The target was a protein from cyanobacteria (Cyanophyceae) containing DUF29, a domain of unknown function. Its binding site lay almost entirely on helices, where a hydrophobic face adjoined a region rich in charged side chains. All structures and outcomes described here were computed, and none has been verified by experiment.

Target sequence: MLYEQDFNRWVERTVEQLRDRNYDAIDWENLIAEVELLGQREKSTLKIHLRGLLRTLLEYKFFPDNSFPQAKDKLLQHRQKIRETLEDSPSLKDYSEELFEECYQRARREEDLVSVVESPFGRIPEMKRDSWMLRGIGCRD

Starting binder sequence: SASDMARRRRRRKALKAIADALGERIEELEEEPDDEQVRKDLKKLQQIYNGLKKGLKSMDREDEEEEEELAERRRRR

Backbone model:
Amino acid sequence: MLYEQDFNRWVERTVEQLRDRNYDAIDWENLIAEVELLGQREKSTLKIHLRGLLRTLLEYKFFPDNSFPQAKDKLLQHRQKIRETLEDSPSLKDYSEELFEECYQRARREEDLVSVVESPFGRIPEMKRDSWMLRGIGCRD
Amino acid sequence: SASDMARRRRRRKALKAIADALGERIEELEEEPDDEQVRKDLKKLQQIYNGLKKGLKSMDREDEEEEEELAERRRRR
């Protein structure tokens, strides 16, 4: 398949087919796949920033002496990127709720590892999803 | 990471070429007489076009983030 063998030539052919109105010859399957891949990148970006937000919040709340000077700036960056993503793609709000629990548990485990000297089983308590979800998804405070 | 940015820029340029061609065809179809086949073709092209434009915008944000990170690292050194 040209798409897999030579992406640049596939693009050139697709552009020509569009300009020639040769719609039946267009490789719609791979065009749709590219749009889906771009959507997966958006989901991955959301996951990265949500996880980073939750990790930074946990560090700020439970290890304030160990926080880096840029913790506030990191929180603002993560919140802004999450907000921008959800404004562009409101349908991802449900996905962010599914992601939230996974990202929170991952962030909690990572913070427990940082504090291994004090508690090998973790010292960050299980928190209600609603409190973190509201703060992590663009809550003002 | 510079190699990854170059690959993303090449792929972005290629996908932008397809999006631009779709935009040209959409504009042309919008000028044609309204009938059922024209409406179906236009809807399909617009759906793919909108998806590509959104994805290209997201790729631009990723590139800006990486450029900001590289610039911040240079200032700290």

The binder had two helices. The first, with the early part of the second, covered the target's hydrophobic face, including F7, V11, L18, Y23, W28, L31, V35 and L38. The second continued past the target's R41, K81, E84 and D88. Each variant was made from, and compared with, the best design up to that point, termed the parent.

## Variant 1: D41Y

D41Y replaced an aspartate in the binder's second helix that only grazed the target's Y23. Predicted affinity improved over the starting design, and the change was carried forward. The tyrosine packed against the target's Y23 and D24 and hydrogen-bonded to D24, although a few first-helix contacts were lost. A larger, uncharged side chain probably suited this spot because it could cover the aromatic ring without placing a negative charge near D24.

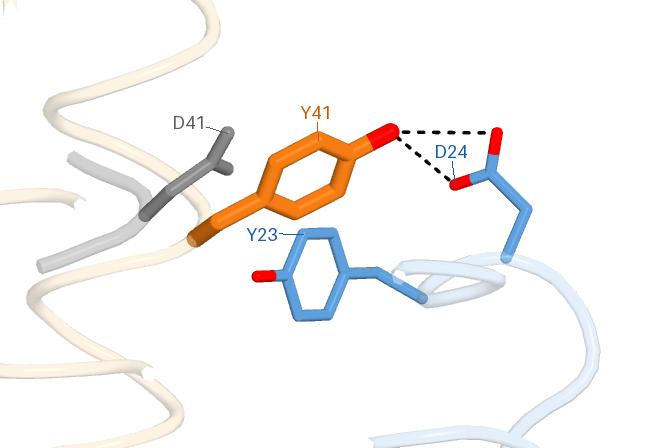
D41Y beside the target's Y23 and D24, with the old side chain in gray, the new one in orange and target residues in blue. Throughout, dashed lines are the polar contacts of just the one model drawn; only those that persist from model to model count as bonds in the text.

## Variant 2: E65D

E65D shortened a second-helix glutamate that, in the parent, lay against the target's H49 and hydrogen-bonded to it. The computed effect on affinity was beneficial, and this variant became the parent. The aspartate kept the hydrogen bond and also formed a salt bridge with the target's K81. Being one methylene shorter, it may have held its carboxylate where both partners could reach it.

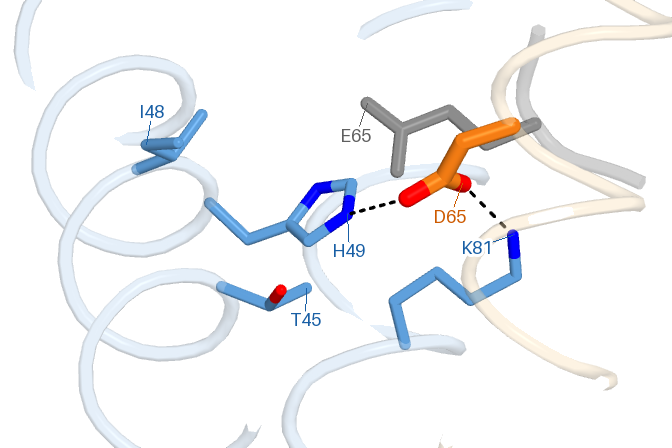
E65D with the target's T45, I48, H49 and K81.

## Variant 3: K57R/S58N

K57R/S58N altered neighbors in the second helix: K57 had little contact with the target's D88, and S58 rested on the target's E42. Following these changes, the binder was predicted to bind more strongly, and both were kept. R57 packed on D88 and formed a salt bridge with it, while N58 retained E42 and hydrogen-bonded to the target's T45. Both side chains offered more hydrogen-bonding groups to a polar surface, a plausible source of the gain, but neither was tested alone.

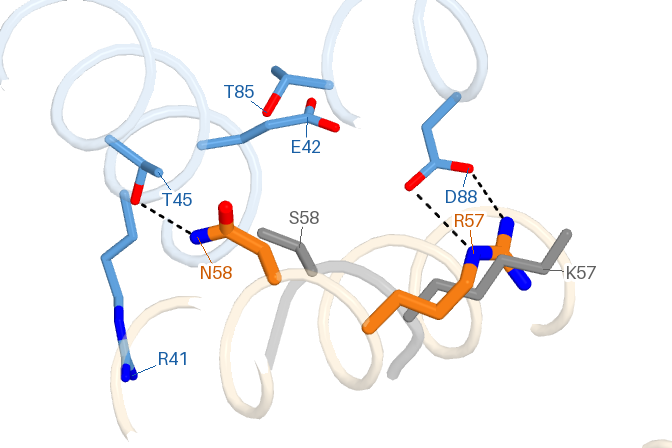
K57R/S58N with the target's R41, E42, T45, T85 and D88.

## Variant 4: E72Y

E72Y placed an aromatic ring late in the second helix, where the glutamate had only brushed the target's K74. Modelled affinity was maintained, and the parent stayed as it was. The tyrosine found no lasting contact, suggesting that this position lay beyond the useful interface.

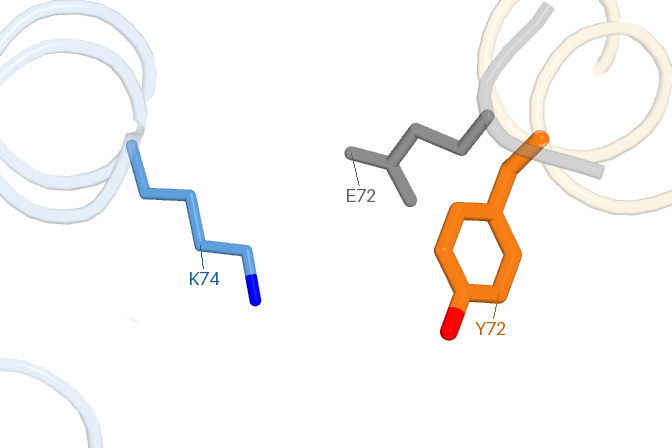
E72Y and the target's K74.

## Variant 5: R25F

R25F removed a first-helix arginine that packed on the target's L18, R21 and Y23, despite sharing a positive charge with R21. Predicted affinity diminished relative to the parent, and the change was dropped. The phenylalanine kept L18 and Y23 but not R21. The binder's Y41 also lost its contacts with the target's Y23 and D24, and its K44 left the target's W28. The rigid ring may have disturbed neighboring packing, outweighing any relief from charge repulsion.

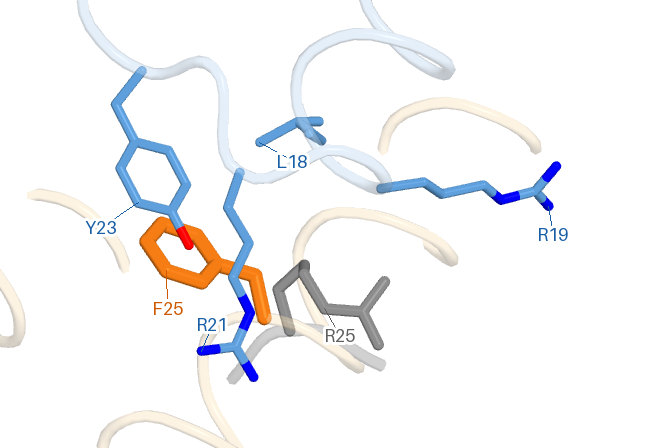
R25F with the target's L18, R19, R21 and Y23.

## Variant 6: E72L

E72L returned to the binder glutamate that skimmed the target's K74, this time with an aliphatic replacement. No appreciable effect on affinity was expected, and the change was not adopted. Like tyrosine, leucine made no steady contact, so its hydrophobic surface apparently had nothing to pack against.

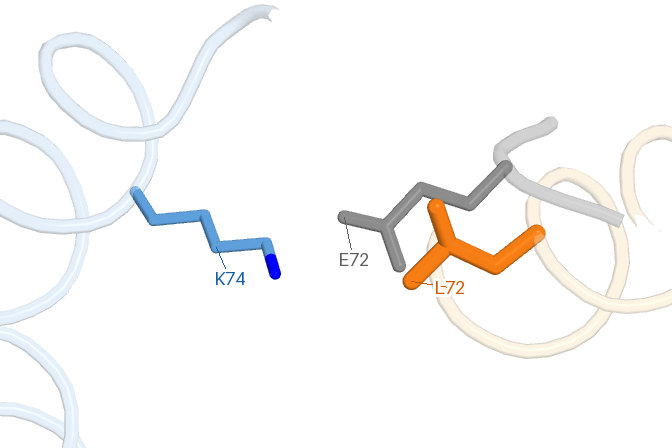
E72L and the target's K74.

## Variant 7: R76Q

R76Q neutralized an arginine near the binder's C-terminus that lay close to the like-charged K74 of the target. The variant was predicted to bind about as strongly as before, and the parent was retained. The glutamine made no persistent contact. Repulsion at this peripheral position had probably cost little, perhaps because water screened the charges.

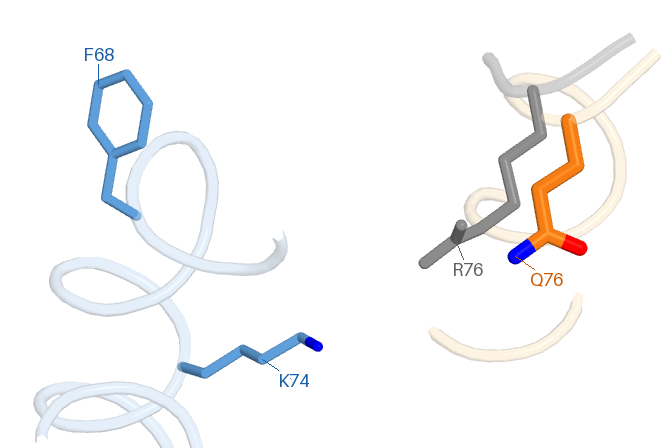
R76Q with the target's F68 and K74.

## Variant 8: R11P

R11P put proline into the first helix, replacing an arginine that packed on the target's F7 and formed a salt bridge with its E34. Computed affinity held roughly level, and the change was not carried forward. The proline still touched F7, but the salt bridge and several packing contacts elsewhere disappeared. Meanwhile, the binder's R9 reached the target's R41, and its R10 reached F7 and E34. These neighbors may have compensated for a residue that ordinarily strains a helix.

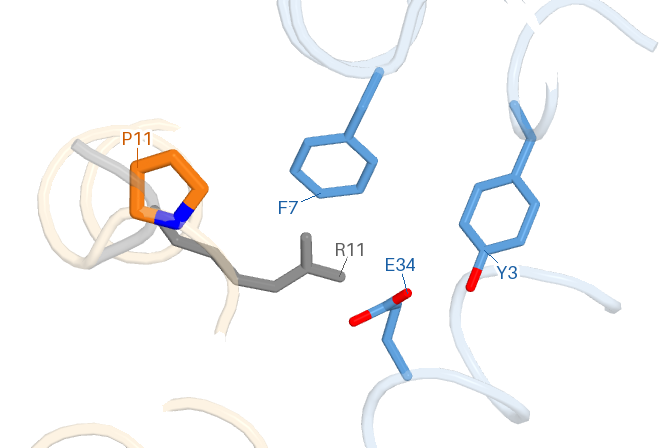
R11P with the target's Y3, F7 and E34.

## Variant 9: I18Y

I18Y enlarged a first-helix isoleucine nestled among the target's W10, V11, T14 and L31. Predicted affinity fell far below that of the parent, and the change was discarded. The binder could no longer be placed reliably on the target, so no new contacts could be assigned. The snug, largely nonpolar site probably could not accommodate a long ring tipped with a hydroxyl.

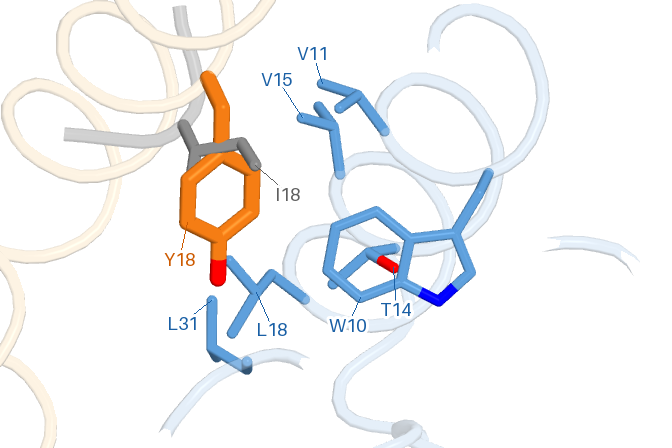
I18Y with the target's W10, V11, T14, V15, L18 and L31.

## Variant 10: R61K

R61K exchanged one basic residue for another in the second helix. The arginine packed on the target's K81 and E84, had a backbone hydrogen bond with K81, and formed salt bridges with E84 and D88. The modelled effect on affinity was detrimental, so arginine stayed. Lysine preserved the packing and the D88 bridge but lost the E84 bridge and the hydrogen bond. Its single amino group was evidently less able than the broad guanidinium to serve several partners at once.

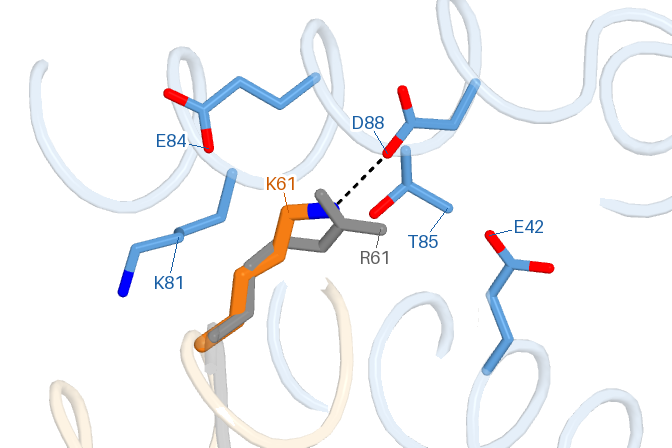
R61K with the target's E42, K81, E84, T85 and D88.

## Variant 11: L29F

L29F enlarged a first-helix leucine that had marginal contact with the target's Y23. Following the change, binding was expected to be about as strong as before, and the parent was unchanged. The phenylalanine packed on Y23 and the binder's Y41 reached the target's W28, while the binder's M59 lost the target's R41. Extra packing may have added little because other binder residues already covered Y23.

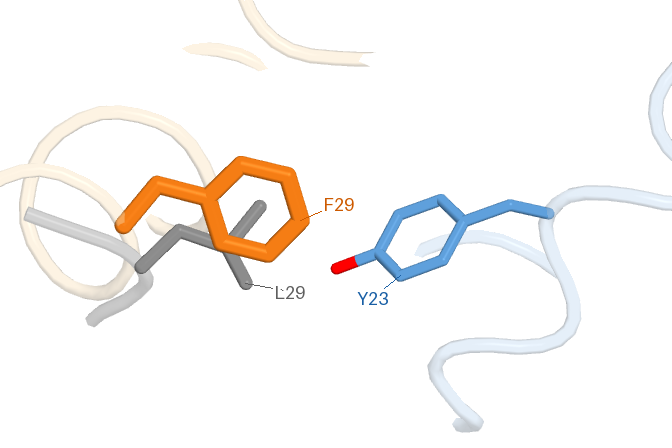
L29F and the target's Y23.

## Variant 12: L22I

L22I moved the branch point of a first-helix side chain that rested on the target's L18. Affinity was maintained in the prediction, and the change was set aside. Isoleucine kept that contact, although the binder's L45 and I48 lost the target's Y23 and V35, respectively. Either isomer seemed to supply enough nonpolar surface here.

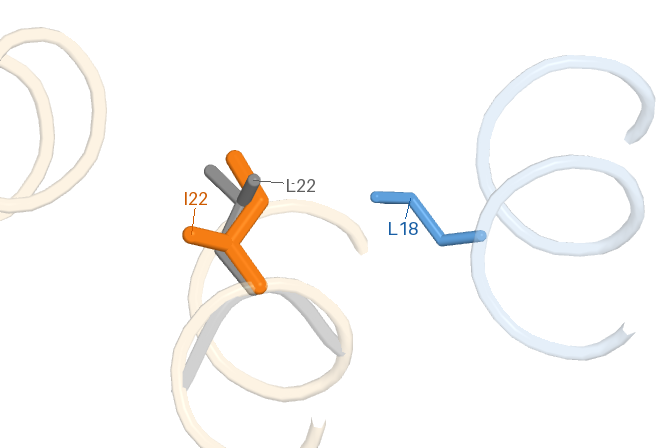
L22I and the target's L18.

## Variant 13: A21I

A21I added bulk to a first-helix alanine that also packed on the target's L18. Predicted affinity remained near that of the parent, which was kept. The isoleucine extended to the target's V15 and R19 as well as L18. There was evidently room for it, but the contacts did not explain why the extra packing brought no gain.

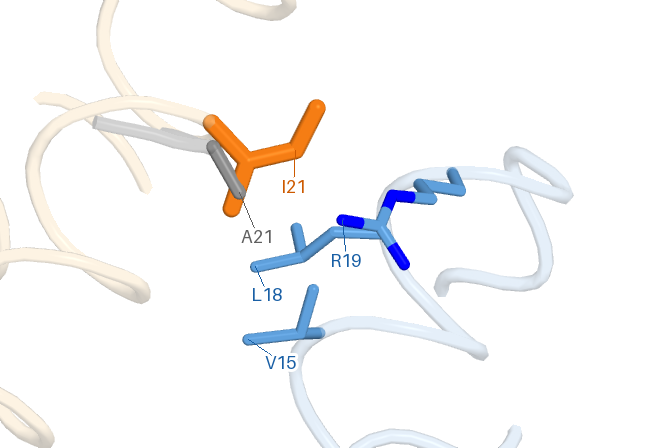
A21I with the target's V15, L18 and R19.

## Variant 14: E64H/E68R

E64H/E68R replaced two second-helix glutamates. E64 packed on the target's K81 and formed a salt bridge with it, while E68 lay against the target's Q77. The expected effect on affinity was unfavorable, and neither change was kept. H64 had no steady target contact, whereas R68 still touched Q77. Losing the salt bridge was a plausible cause, though the added positive charge at position 68 could also have contributed.

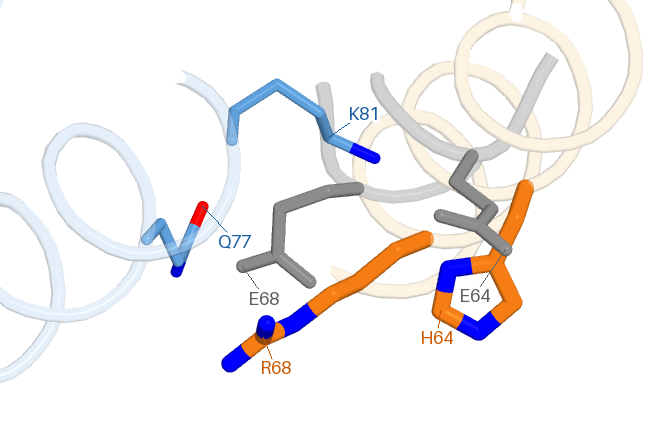
E64H/E68R with the target's Q77 and K81.

## Variant 15: L52V/M59F

L52V/M59F altered two hydrophobic residues of the second helix: L52 packed on the target's V35, and M59 on its L38 and R41. Following these changes, the binder was predicted to bind far more weakly, and the pair was discarded. No dependable bound arrangement emerged. Valine might have left a gap, or phenylalanine might have crowded a space suited to flexible methionine, but the two effects could not be separated.

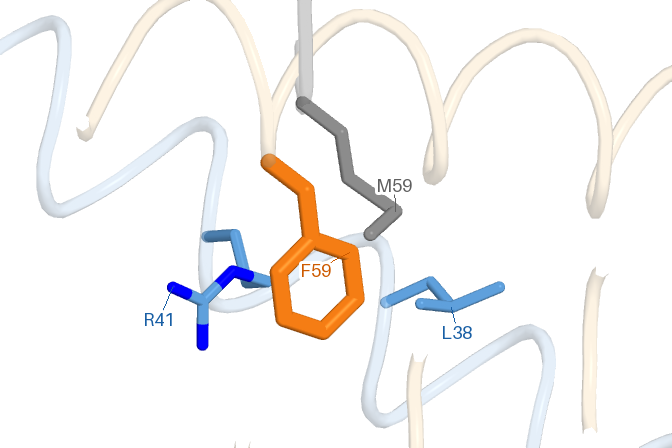
The M59F change with the target's L38 and R41.

## Variant 16: R25Q/Y41L

R25Q/Y41L changed two binder residues that packed on the target's Y23. R25 also touched the target's L18 and R21, and Y41 hydrogen-bonded to its D24. Modelled affinity was essentially maintained, and the parent stood. Q25 packed on L18 and hydrogen-bonded to Y23 and the L18 backbone, while L41 kept Y23 but lost the D24 bond. Position 25 thus seemed to tolerate a flexible polar residue better than a ring. At position 41, covering Y23 may have mattered more than bonding to D24, unless the glutamine masked a loss.

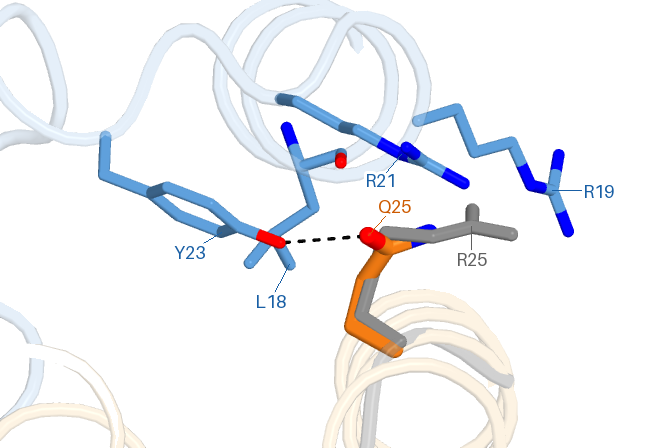
The R25Q change with the target's L18, R19, R21 and Y23.

## Variant 17: E64K/R75E

E64K/R75E reversed two charges in the second helix. E64 formed a salt bridge with the target's K81, whereas R75 had no regular target contact. Predicted affinity diminished against the parent, and the changes were dropped. K64 scarcely touched K81, and E75 remained out of contact. Although position 64 was never changed alone, both variants that removed its acid lost the bridge and fared worse, pointing to that charge pair as the likely cause.

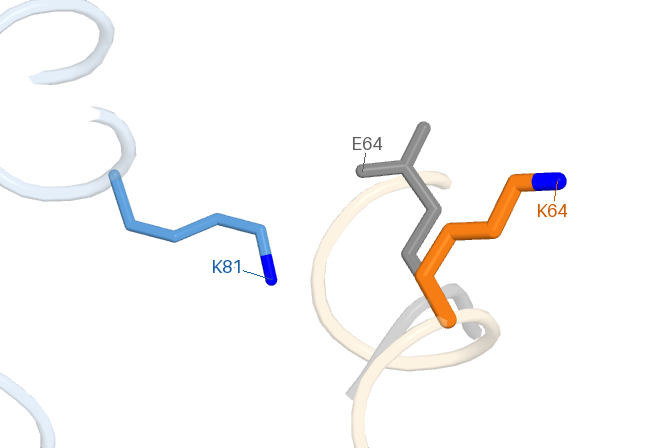
The E64K change and the target's K81.

## The resulting design

The best design overall was variant 3, carrying D41Y/K57R/S58N/E65D. Its predicted affinity was far better than that of the starting binder, and its interface was modelled with confidence.

Final binder sequence: SASDMARRRRRRKALKAIADALGERIEELEEEPDDEQVRKYLKKLQQIYNGLKKGLRNMDREDEDEEEELAERRRRR

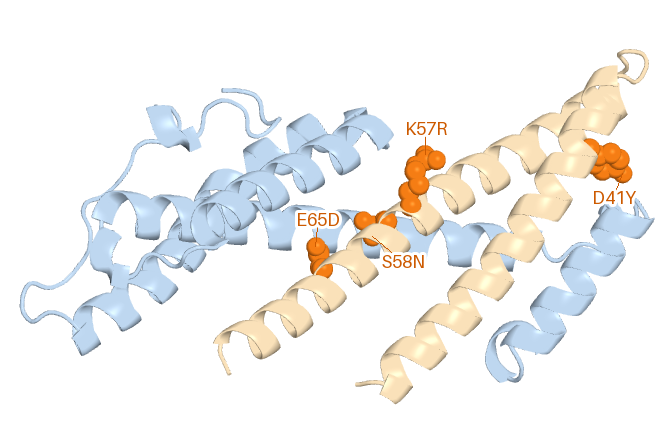
The whole final complex, with the target in pale blue, the binder in pale orange and the side chains that differ from the start as orange spheres.

## What the target wanted from a binder

On the hydrophobic face, the predictions favored closely fitting nonpolar side chains. The binder's I18 sat among the target's W10, V11, T14 and L31, its I48 and L52 covered V35, and its M59 lay on L38 and R41. Tyrosine at position 18 and the combination L52V/M59F were the changes most to be avoided. Around the target's Y23, the predictions favored a large uncharged residue over aspartate at binder position 41, and a flexible polar residue over phenylalanine at position 25.

On the charged region, they favored complementary side chains of suitable reach and shape. These were arginine rather than lysine at binder position 61 for the target's E84 and D88, aspartate at 65 for H49 and K81, and probably an acid at 64 for K81. R57 and N58, facing the target's D88 and T45, were favored as a pair. The changes tried at binder positions 11, 21, 22, 29, 72 and 76 made little predicted difference, even where they added contacts. The model therefore favored preserving the hydrophobic fit while matching polar side chains to target partners within reach.